Client: The target is a DUF3846 domain-containing protein from Eubacteriales.

Target sequence: MMKNENTIKVLKIEPGKMPYEKEMVNDLEGIQAEVEGMFECVYLDNNCIAVVNEEGKLNGMELNRRIGNDIIAGPFFICGDSDDGEFISLTDEQMEVFASEFKDAPVFSGDEPEAQPRMIVTSFNY

Starting nanobody sequence: QVQLVESGGGLVQAEGSLRLSCLVSGDNVKLPSIGWYRQAPGKQREFVARIIGTSIIDYADSVRGRFTISKDNSKKTLYLQMGSLQPEDTAVYYCRLDGPYNYWGQGTQVTVSS

Predicted structure:
Amino acid sequence: MMKNENTIKVLKIEPGKMPYEKEMVNDLEGIQAEVEGMFECVYLDNNCIAVVNEEGKLNGMELNRRIGNDIIAGPFFICGDSDDGEFISLTDEQMEVFASEFKDAPVFSGDEPEAQPRMIVTSFNY
Amino acid sequence: QVQLVESGGGLVQAEGSLRLSCLVSGDNVKLPSIGWYRQAPGKQREFVARIIGTSIIDYADSVRGRFTISKDNSKKTLYLQMGSLQPEDTAVYYCRLDGPYNYWGQGTQVTVSS
């Protein structure tokens, strides 16, 4: 099958659970299955991407982890970012870094400002 | 800084076609994950189409088969070819680039008359 090598090694992070390494299918259906819906990409500094459910808070998914100044709801994964903009496998070093960073599943009260769905603000001024 | 500017909107008759463009400007900007959203009056913004990397493309069911997304990385431009347009496609169309946070354009109005 064309693109059968289209599996990549990622770090999967589910609410309330320790992160774990898995192989996932790197196509549209595979990605959407991992995050359980429509996804968006949060680009990280170290050539990695957090792929998250774009509507997780709107759909009432369980709060999972903080990334930057945001709280992510629902399952997500971390993969590598190639120079061409493709999703690629994490290196062993990258895997270790993020497994350690997300090791502990935090407890959220639900009252955090970052736990609320954000109102979309569109600026038409430049 | 990153800016997105949509163009190509306008008034078109039902069953007509339009091509939208989104020019992305900024130093060393790449287009790894970029797409189109739209918002009709009184409705929430909804997904239209997205392209990730070179080969992962998704469309909303309501536009599948009628709209085609493409991009030109050398021109830093995202396109949306819209065919078989219907009045229900009337909306402001927005370009969105994924990054450390989402970058949005100002939108371009598409109006489809019956």

Consultant: Every structure and outcome here is a computed prediction, with no experiment to confirm it.

Client: Numbering sequentially along each chain, if we mutate the binder's aspartate 98 to asparagine, do we lose affinity?

Consultant: Yes, predicted affinity falls sharply. In CDR3, Asp98 hydrogen-bonds to the backbone of the target's Cys41 and rests against Cys41 and Tyr43. With asparagine, no reliable binding pose emerges. The two side chains have similar shapes, so the carboxylate itself probably matters.

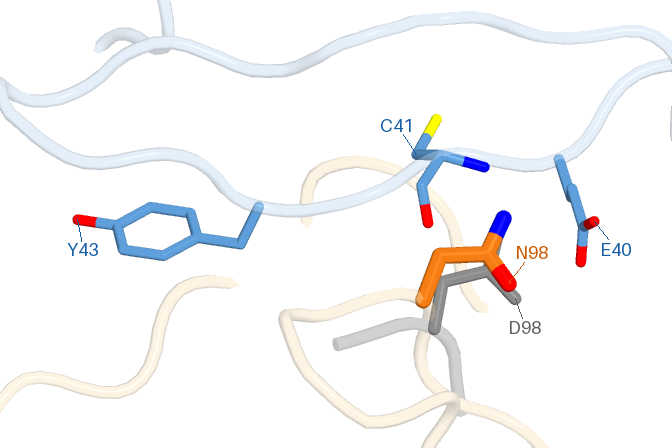
Aspartate 98 to asparagine, with the old side chain gray, the new one orange, and the target's Glu40, Cys41 and Tyr43 blue. Each close-up shows one of several predicted models, with close polar atoms joined by dashes; the text goes by what most predictions agree on, which may be fewer bonds.

Client: Would isoleucine 52 to valine leave the binder binding any differently from the starting design, our current reference?

Consultant: Yes, much more strongly, by prediction. This CDR2 position lies against the target's Phe39 and Phe87 both before and after, but the binder settles differently. Its Ser33, Tyr37 and Arg50 gain packing against the target's Cys41, Glu54 and Glu40 respectively, while its Asn102 loses a hydrogen bond to Glu40. Shedding one carbon may allow a snugger fit. The Val52 design becomes the reference.

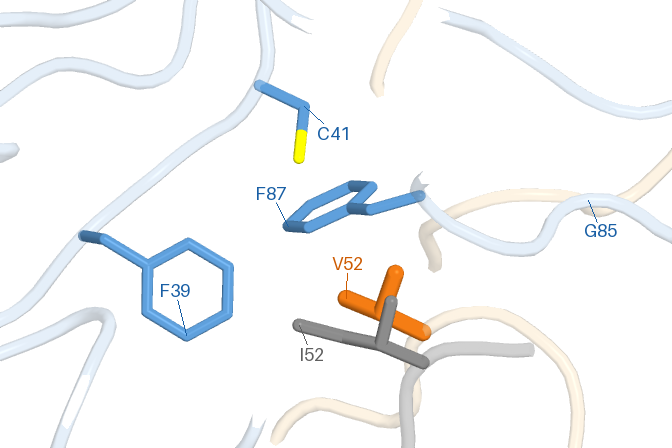
Isoleucine 52 to valine, beside the target's Phe39, Cys41, Gly85 and Phe87.

Client: Does the glycine 99 to tyrosine variant bind more tightly than the reference?

Consultant: No, it is modelled as binding far less tightly. Gly99, in CDR3, forms a backbone-to-backbone hydrogen bond with the target's Tyr43. The new ring leans on Tyr43, but the binder moves and that bond disappears, apparently a poor exchange.

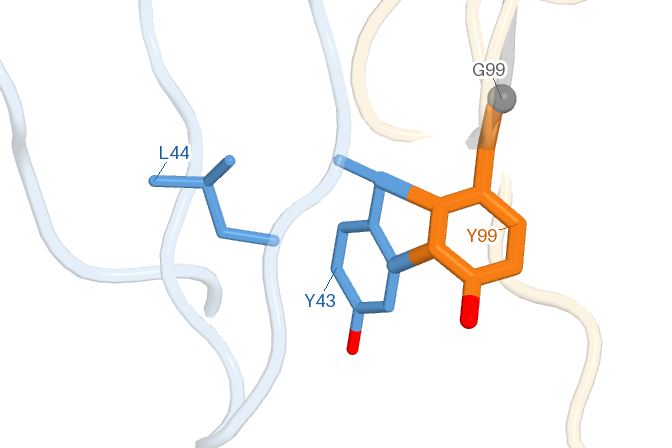
Glycine 99 to tyrosine, beside the target's Tyr43 and Leu44.

Client: Would you keep asparagine 102 to phenylalanine or drop it?

Consultant: Either way; predicted binding hardly shifts. Asn102 in CDR3 now only grazes the target's Glu40. Phenylalanine makes fuller contact, but a nonpolar ring probably has little to offer an acidic side chain. The reference keeps Asn102.

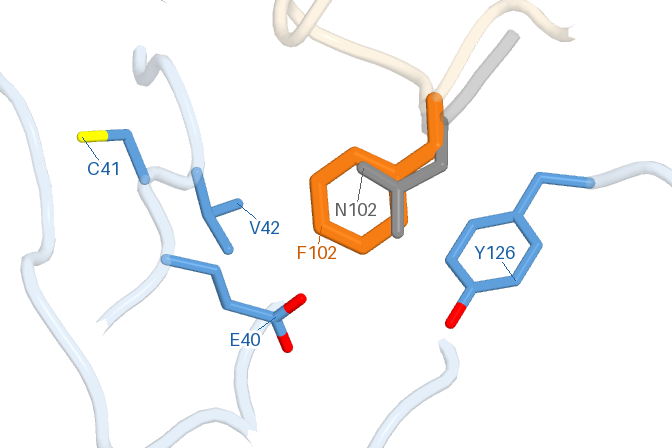
Asparagine 102 to phenylalanine, beside the target's Glu40, Cys41, Val42 and Tyr126.

Client: Where does glycine 53 to aspartate land relative to the reference?

Consultant: Far below it in predicted binding. Gly53, in CDR2, skims the target's loop and strand at Asp84, Gly85 and Glu86. Aspartate leaves the binder without a dependable placement. There may be no room for a side chain, and the neighboring acids could add repulsion.

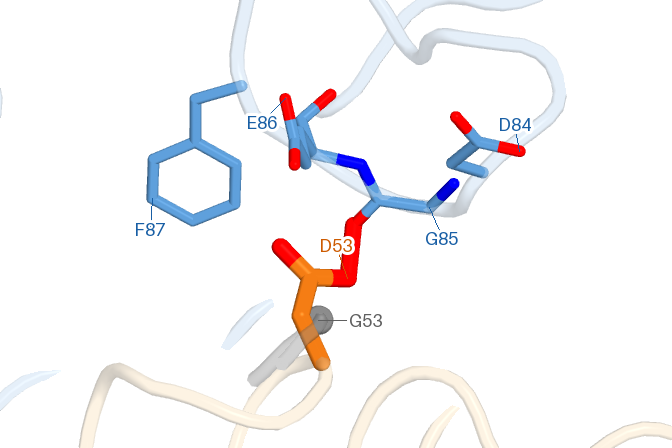
Glycine 53 to aspartate, beside the target's Asp84, Gly85, Glu86 and Phe87.

Client: With glycine 99 to leucine, would the binder hold on more firmly?

Consultant: No, the expected grip is much weaker. Like tyrosine, leucine touches the target's Tyr43 but loses the backbone hydrogen bond as the pose changes. The binder's Arg50 also stops packing against the target's Glu40, and its Asp98 against Tyr43.

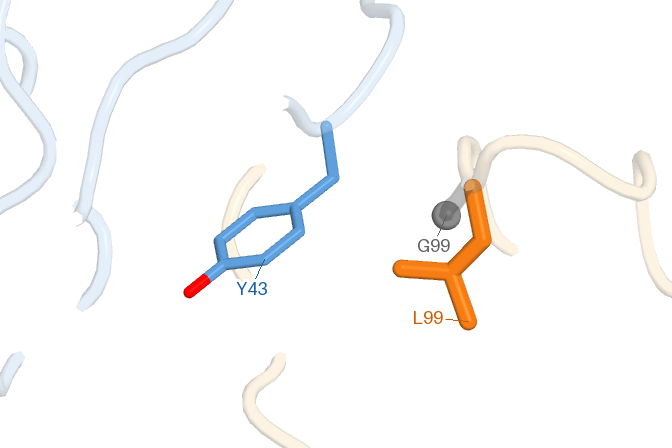
Glycine 99 to leucine, beside the target's Tyr43.

Client: If we mutate serine 33 to leucine, do we lose affinity?

Consultant: Yes, a great deal of predicted affinity. Ser33, in CDR1, nestles against Cys41 and Tyr43 on a target strand. Leucine yields no trustworthy complex, which suggests the space suits only a small side chain.

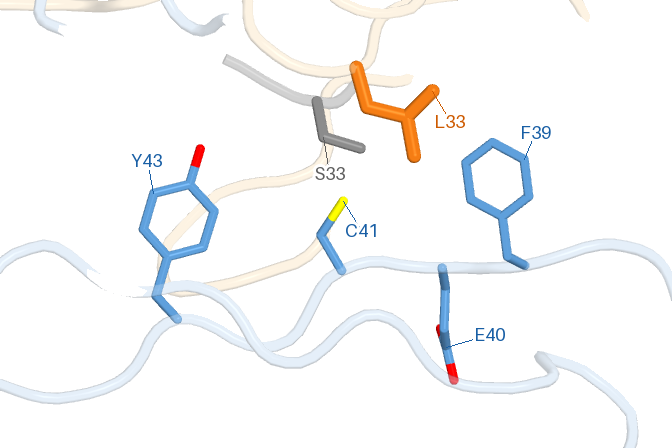
Serine 33 to leucine, beside the target's Phe39, Glu40, Cys41 and Tyr43.

Client: Would aspartate 98 to glycine change how the binder binds?

Consultant: Yes, it is predicted to bind much more weakly, with its position left uncertain. In this reference, Asp98 rests on the target's Tyr43. Glycine removes the side chain and may loosen CDR3. Since asparagine also fares badly, both the shape and charge of aspartate seem useful.

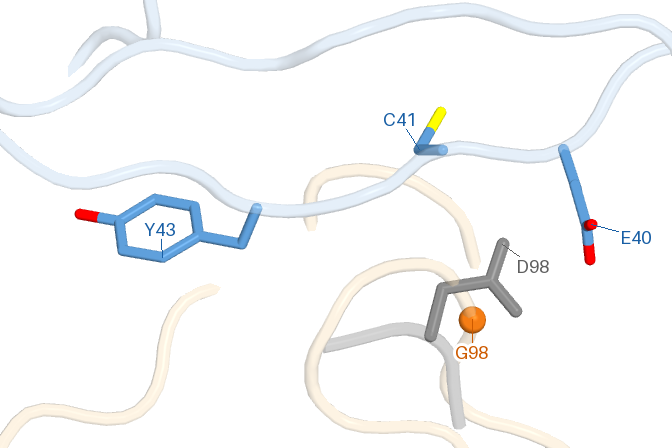
Aspartate 98 to glycine, beside the target's Glu40, Cys41 and Tyr43.

Client: Does the serine 33 to phenylalanine variant bind more tightly than the reference?

Consultant: No, far less tightly in the prediction. Aromatic rings can pair well with a tyrosine, but where serine fits against the target's Cys41 and Tyr43, phenylalanine gives no convincing pose. It is probably too bulky.

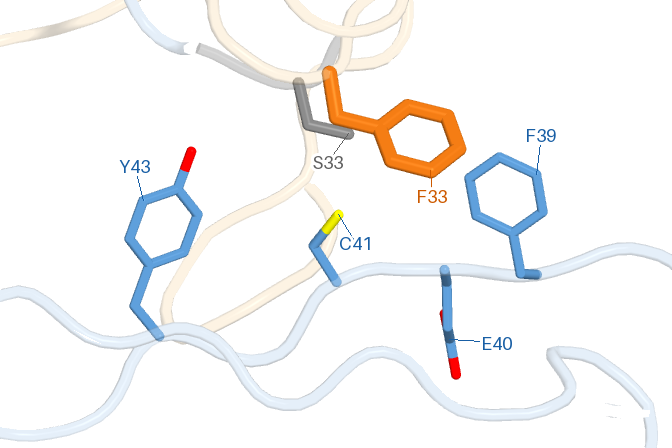
Serine 33 to phenylalanine, beside the target's Phe39, Glu40, Cys41 and Tyr43.

Client: Would you keep arginine 50 to glycine or drop it?

Consultant: Drop it; computed binding suffers badly. Arg50 in CDR2 forms a salt bridge with the target's Glu54, hydrogen-bonds to the Phe39 backbone, and lies along Phe39 and Glu40. Its length and positive charge suit this acidic patch. Glycine supplies neither, and no clear binding mode remains.

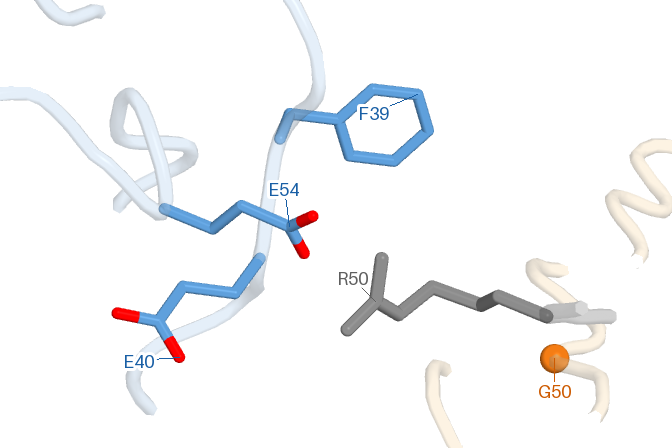
Arginine 50 to glycine, beside the target's Phe39, Glu40 and Glu54.

Client: Where does proline 100 to isoleucine land relative to the reference?

Consultant: Below it in predicted binding. Pro100 in CDR3 only brushes the target's Tyr43, whereas isoleucine packs against it. The binder's Asp58 gains contact with the target's Phe39, while its Ser33 loses contact with Cys41. These changes don't clearly explain the decline; perhaps proline's rigidity helps shape the loop.

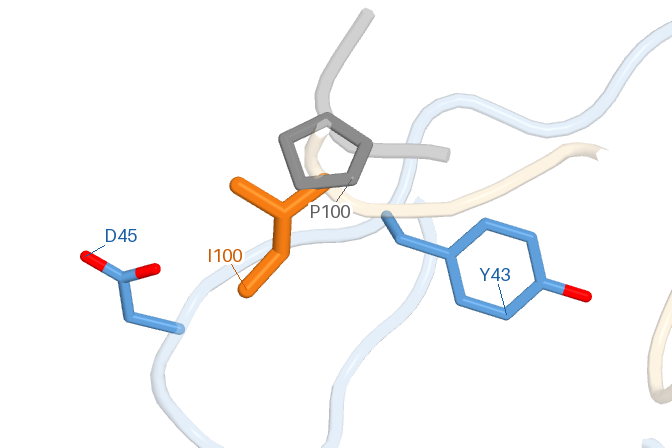
Proline 100 to isoleucine, beside the target's Tyr43 and Asp45.

Client: With serine 33 to isoleucine, would the binder hold on more firmly?

Consultant: No, much less firmly, as modelled, and without a reliable pose. Isoleucine, leucine and phenylalanine differ in shape, but all are larger and less polar than serine. Crowding against the target's Cys41 and Tyr43, or loss of the hydroxyl, could explain all three.

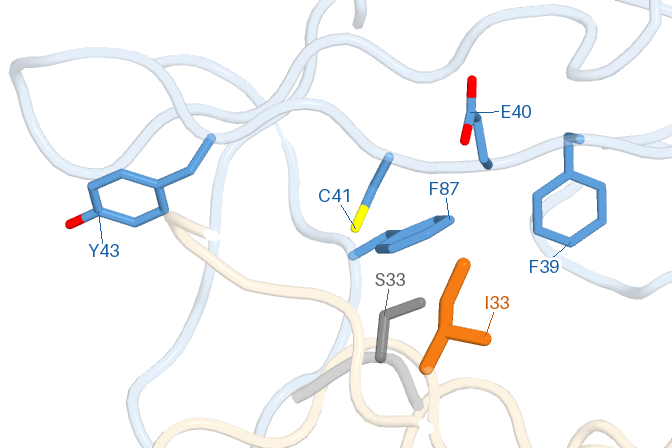
Serine 33 to isoleucine, beside the target's Phe39, Glu40, Cys41, Tyr43 and Phe87.

Client: If we mutate aspartate 58 to threonine, do we lose affinity?

Consultant: Yes, predicted affinity drops steeply. Asp58 in CDR2 meets a target helix, hydrogen-bonding to Gln32 and touching Leu28. The threonine variant cannot be placed with confidence. Its shorter, neutral side chain may be unable to reproduce that bond.

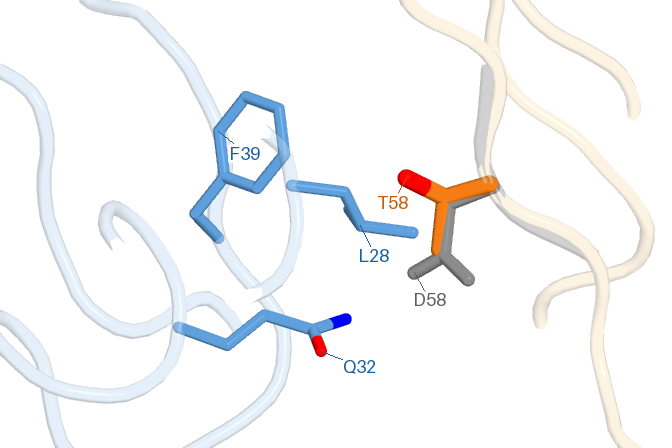
Aspartate 58 to threonine, laid onto the reference's pose beside the target's Leu28, Gln32 and Phe39.

Client: Would isoleucine 56 to arginine change how the binder binds?

Consultant: Yes, binding is expected to be far weaker. Ile56 in CDR2 fits against a hydrophobic patch made of the target's Leu28, Ile31 and Phe39. Long, charged arginine is likely a poor match, and no dependable complex forms in the prediction.

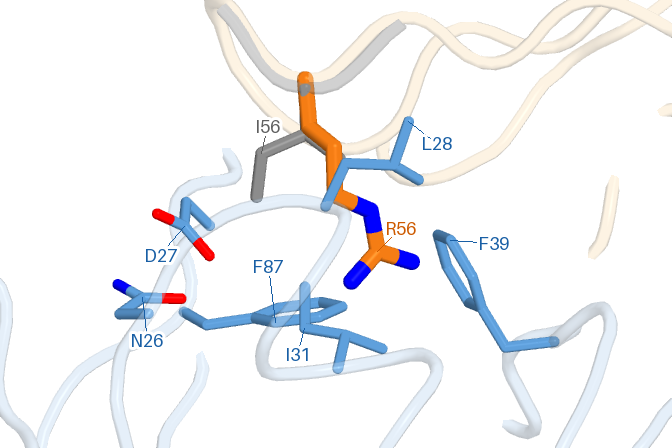
Isoleucine 56 to arginine, laid onto the reference's pose beside the target's Asp27, Leu28, Ile31, Phe39 and Phe87.

Client: Does the glycine 53 to arginine variant bind more tightly than the reference?

Consultant: No, its computed binding is far looser and its pose unresolved. A positive charge might seem suited to the target's Asp84 and Glu86, which glycine passes close by. With both charges faring badly, limited space or a need for glycine's backbone flexibility is the likelier explanation.

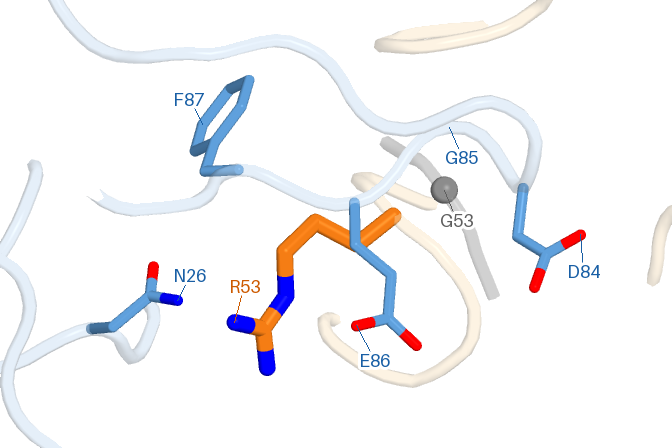
Glycine 53 to arginine, beside the target's Asp84, Gly85, Glu86 and Phe87.

Client: Would you keep isoleucine 56 to tyrosine or drop it?

Consultant: Drop it; predicted binding is much worse, with no credible pose. Tyrosine offers a nonpolar ring, yet the target's Leu28, Ile31 and Phe39 seem to prefer isoleucine's compact aliphatic shape, consistent with the arginine result.

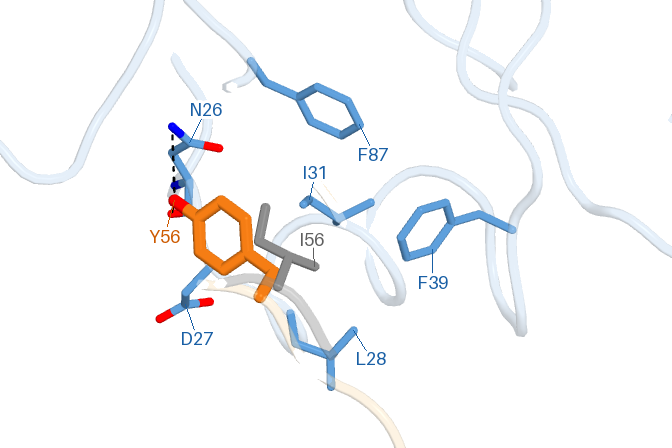
Isoleucine 56 to tyrosine, beside the target's Asp27, Leu28, Ile31, Phe39 and Phe87.

Client: Where does glycine 53 to leucine land relative to the reference?

Consultant: Far below it, by prediction, and its placement is uncertain. Acidic, basic and nonpolar side chains all fare poorly beside the target's Asp84, Gly85 and Glu86, which supports a need for glycine's size or flexibility.

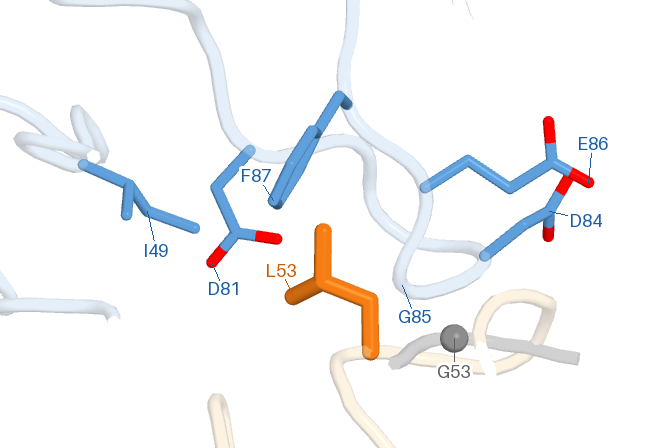
Glycine 53 to leucine, beside the target's Asp81, Asp84, Gly85, Glu86 and Phe87.

Client: With proline 32 to lysine, would the binder hold on more firmly?

Consultant: Yes, much more firmly, as modelled. In the reference, Pro32 in CDR1 packs only against the target's Tyr43. Lysine keeps that contact and, as the pose adjusts, also lies against the target's Asp81, Asp83 and Gly85. It forms a salt bridge with Asp81 and a hydrogen bond to the Ser82 backbone. A long, positive side chain appears well suited to this acidic stretch. The design with Lys32 and Val52 becomes the reference.

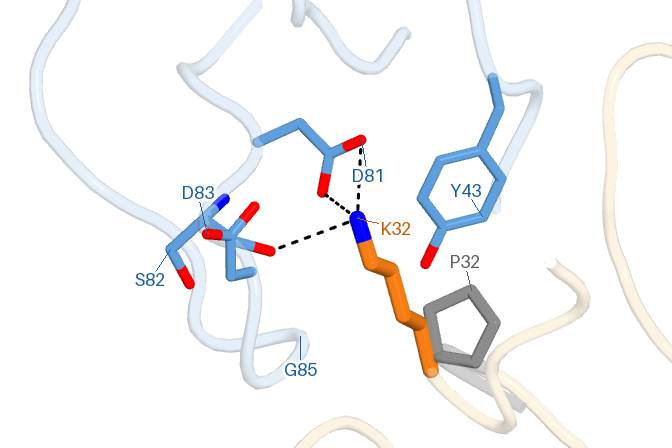
Proline 32 to lysine, beside the target's Tyr43, Asp81, Ser82, Asp83 and Gly85.

Client: If we mutate glycine 99 to glutamate, do we lose affinity?

Consultant: Yes, predicted affinity falls heavily. Glutamate touches the target's Tyr43, but the binder shifts and the backbone hydrogen bond is lost. The binder's Lys32, Ile56 and Asp98 also lose packing against the target's Asp83, Leu28 and Cys41 respectively. Tyrosine and leucine break the same bond, so glycine probably permits a backbone approach that they all obstruct.

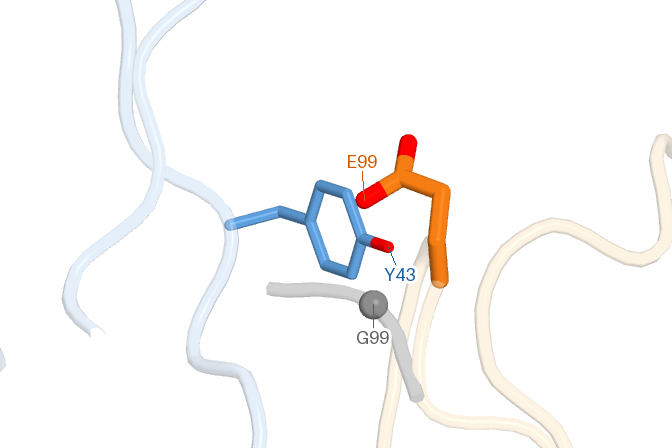
Glycine 99 to glutamate, beside the target's Tyr43.

Client: Which design is best overall?

Consultant: The one carrying isoleucine 52 to valine and proline 32 to lysine. It is predicted to bind far better than the starting design, with a confidently modelled interface.

Its sequence: QVQLVESGGGLVQAEGSLRLSCLVSGDNVKLKSIGWYRQAPGKQREFVARIVGTSIIDYADSVRGRFTISKDNSKKTLYLQMGSLQPEDTAVYYCRLDGPYNYWGQGTQVTVSS

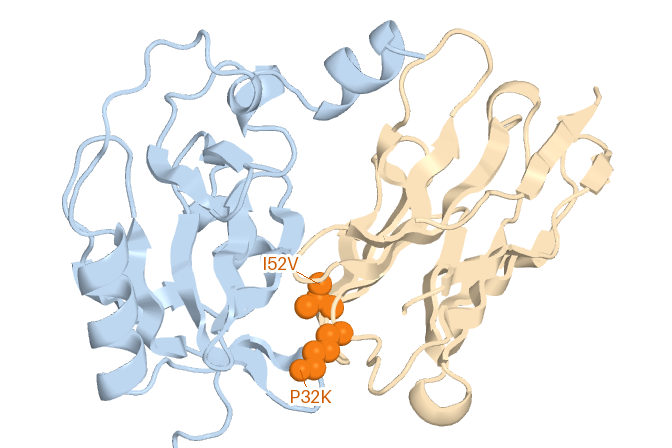
The whole final complex, with the target pale blue, the binder pale orange, and the mutated side chains Lys32 and Val52 as orange spheres.

Client: What does this target want from a binder?

Consultant: The predictions favor positive side chains that reach its acids: the binder's Lys32 to the target's Asp81, and Arg50 to Glu54. They also favor compact hydrophobic residues, with Val52 against the target's Phe39 and Phe87, and Ile56 against its Leu28, Ile31 and Phe39.

Polar contacts complete the modelled interface. The binder's Asp58 bonds to the target's Gln32, Asp98 to the Cys41 backbone, and Gly99 to the Tyr43 backbone. The binder's Arg96 pairs with the target's Glu40 and Glu54, Tyr37 bonds to Glu54, and Thr54 to Glu86, though no mutation tests those three.

The predictions argue against enlarging the binder's Ser33, Gly53 or Gly99, putting long or aromatic side chains at 56, or giving up Arg50, Asp58, Asp98 or Pro100. Position 102 tolerates phenylalanine without benefit. Above all, they disfavor extra packing against the target's Tyr43 that comes at the cost of its backbone hydrogen bond.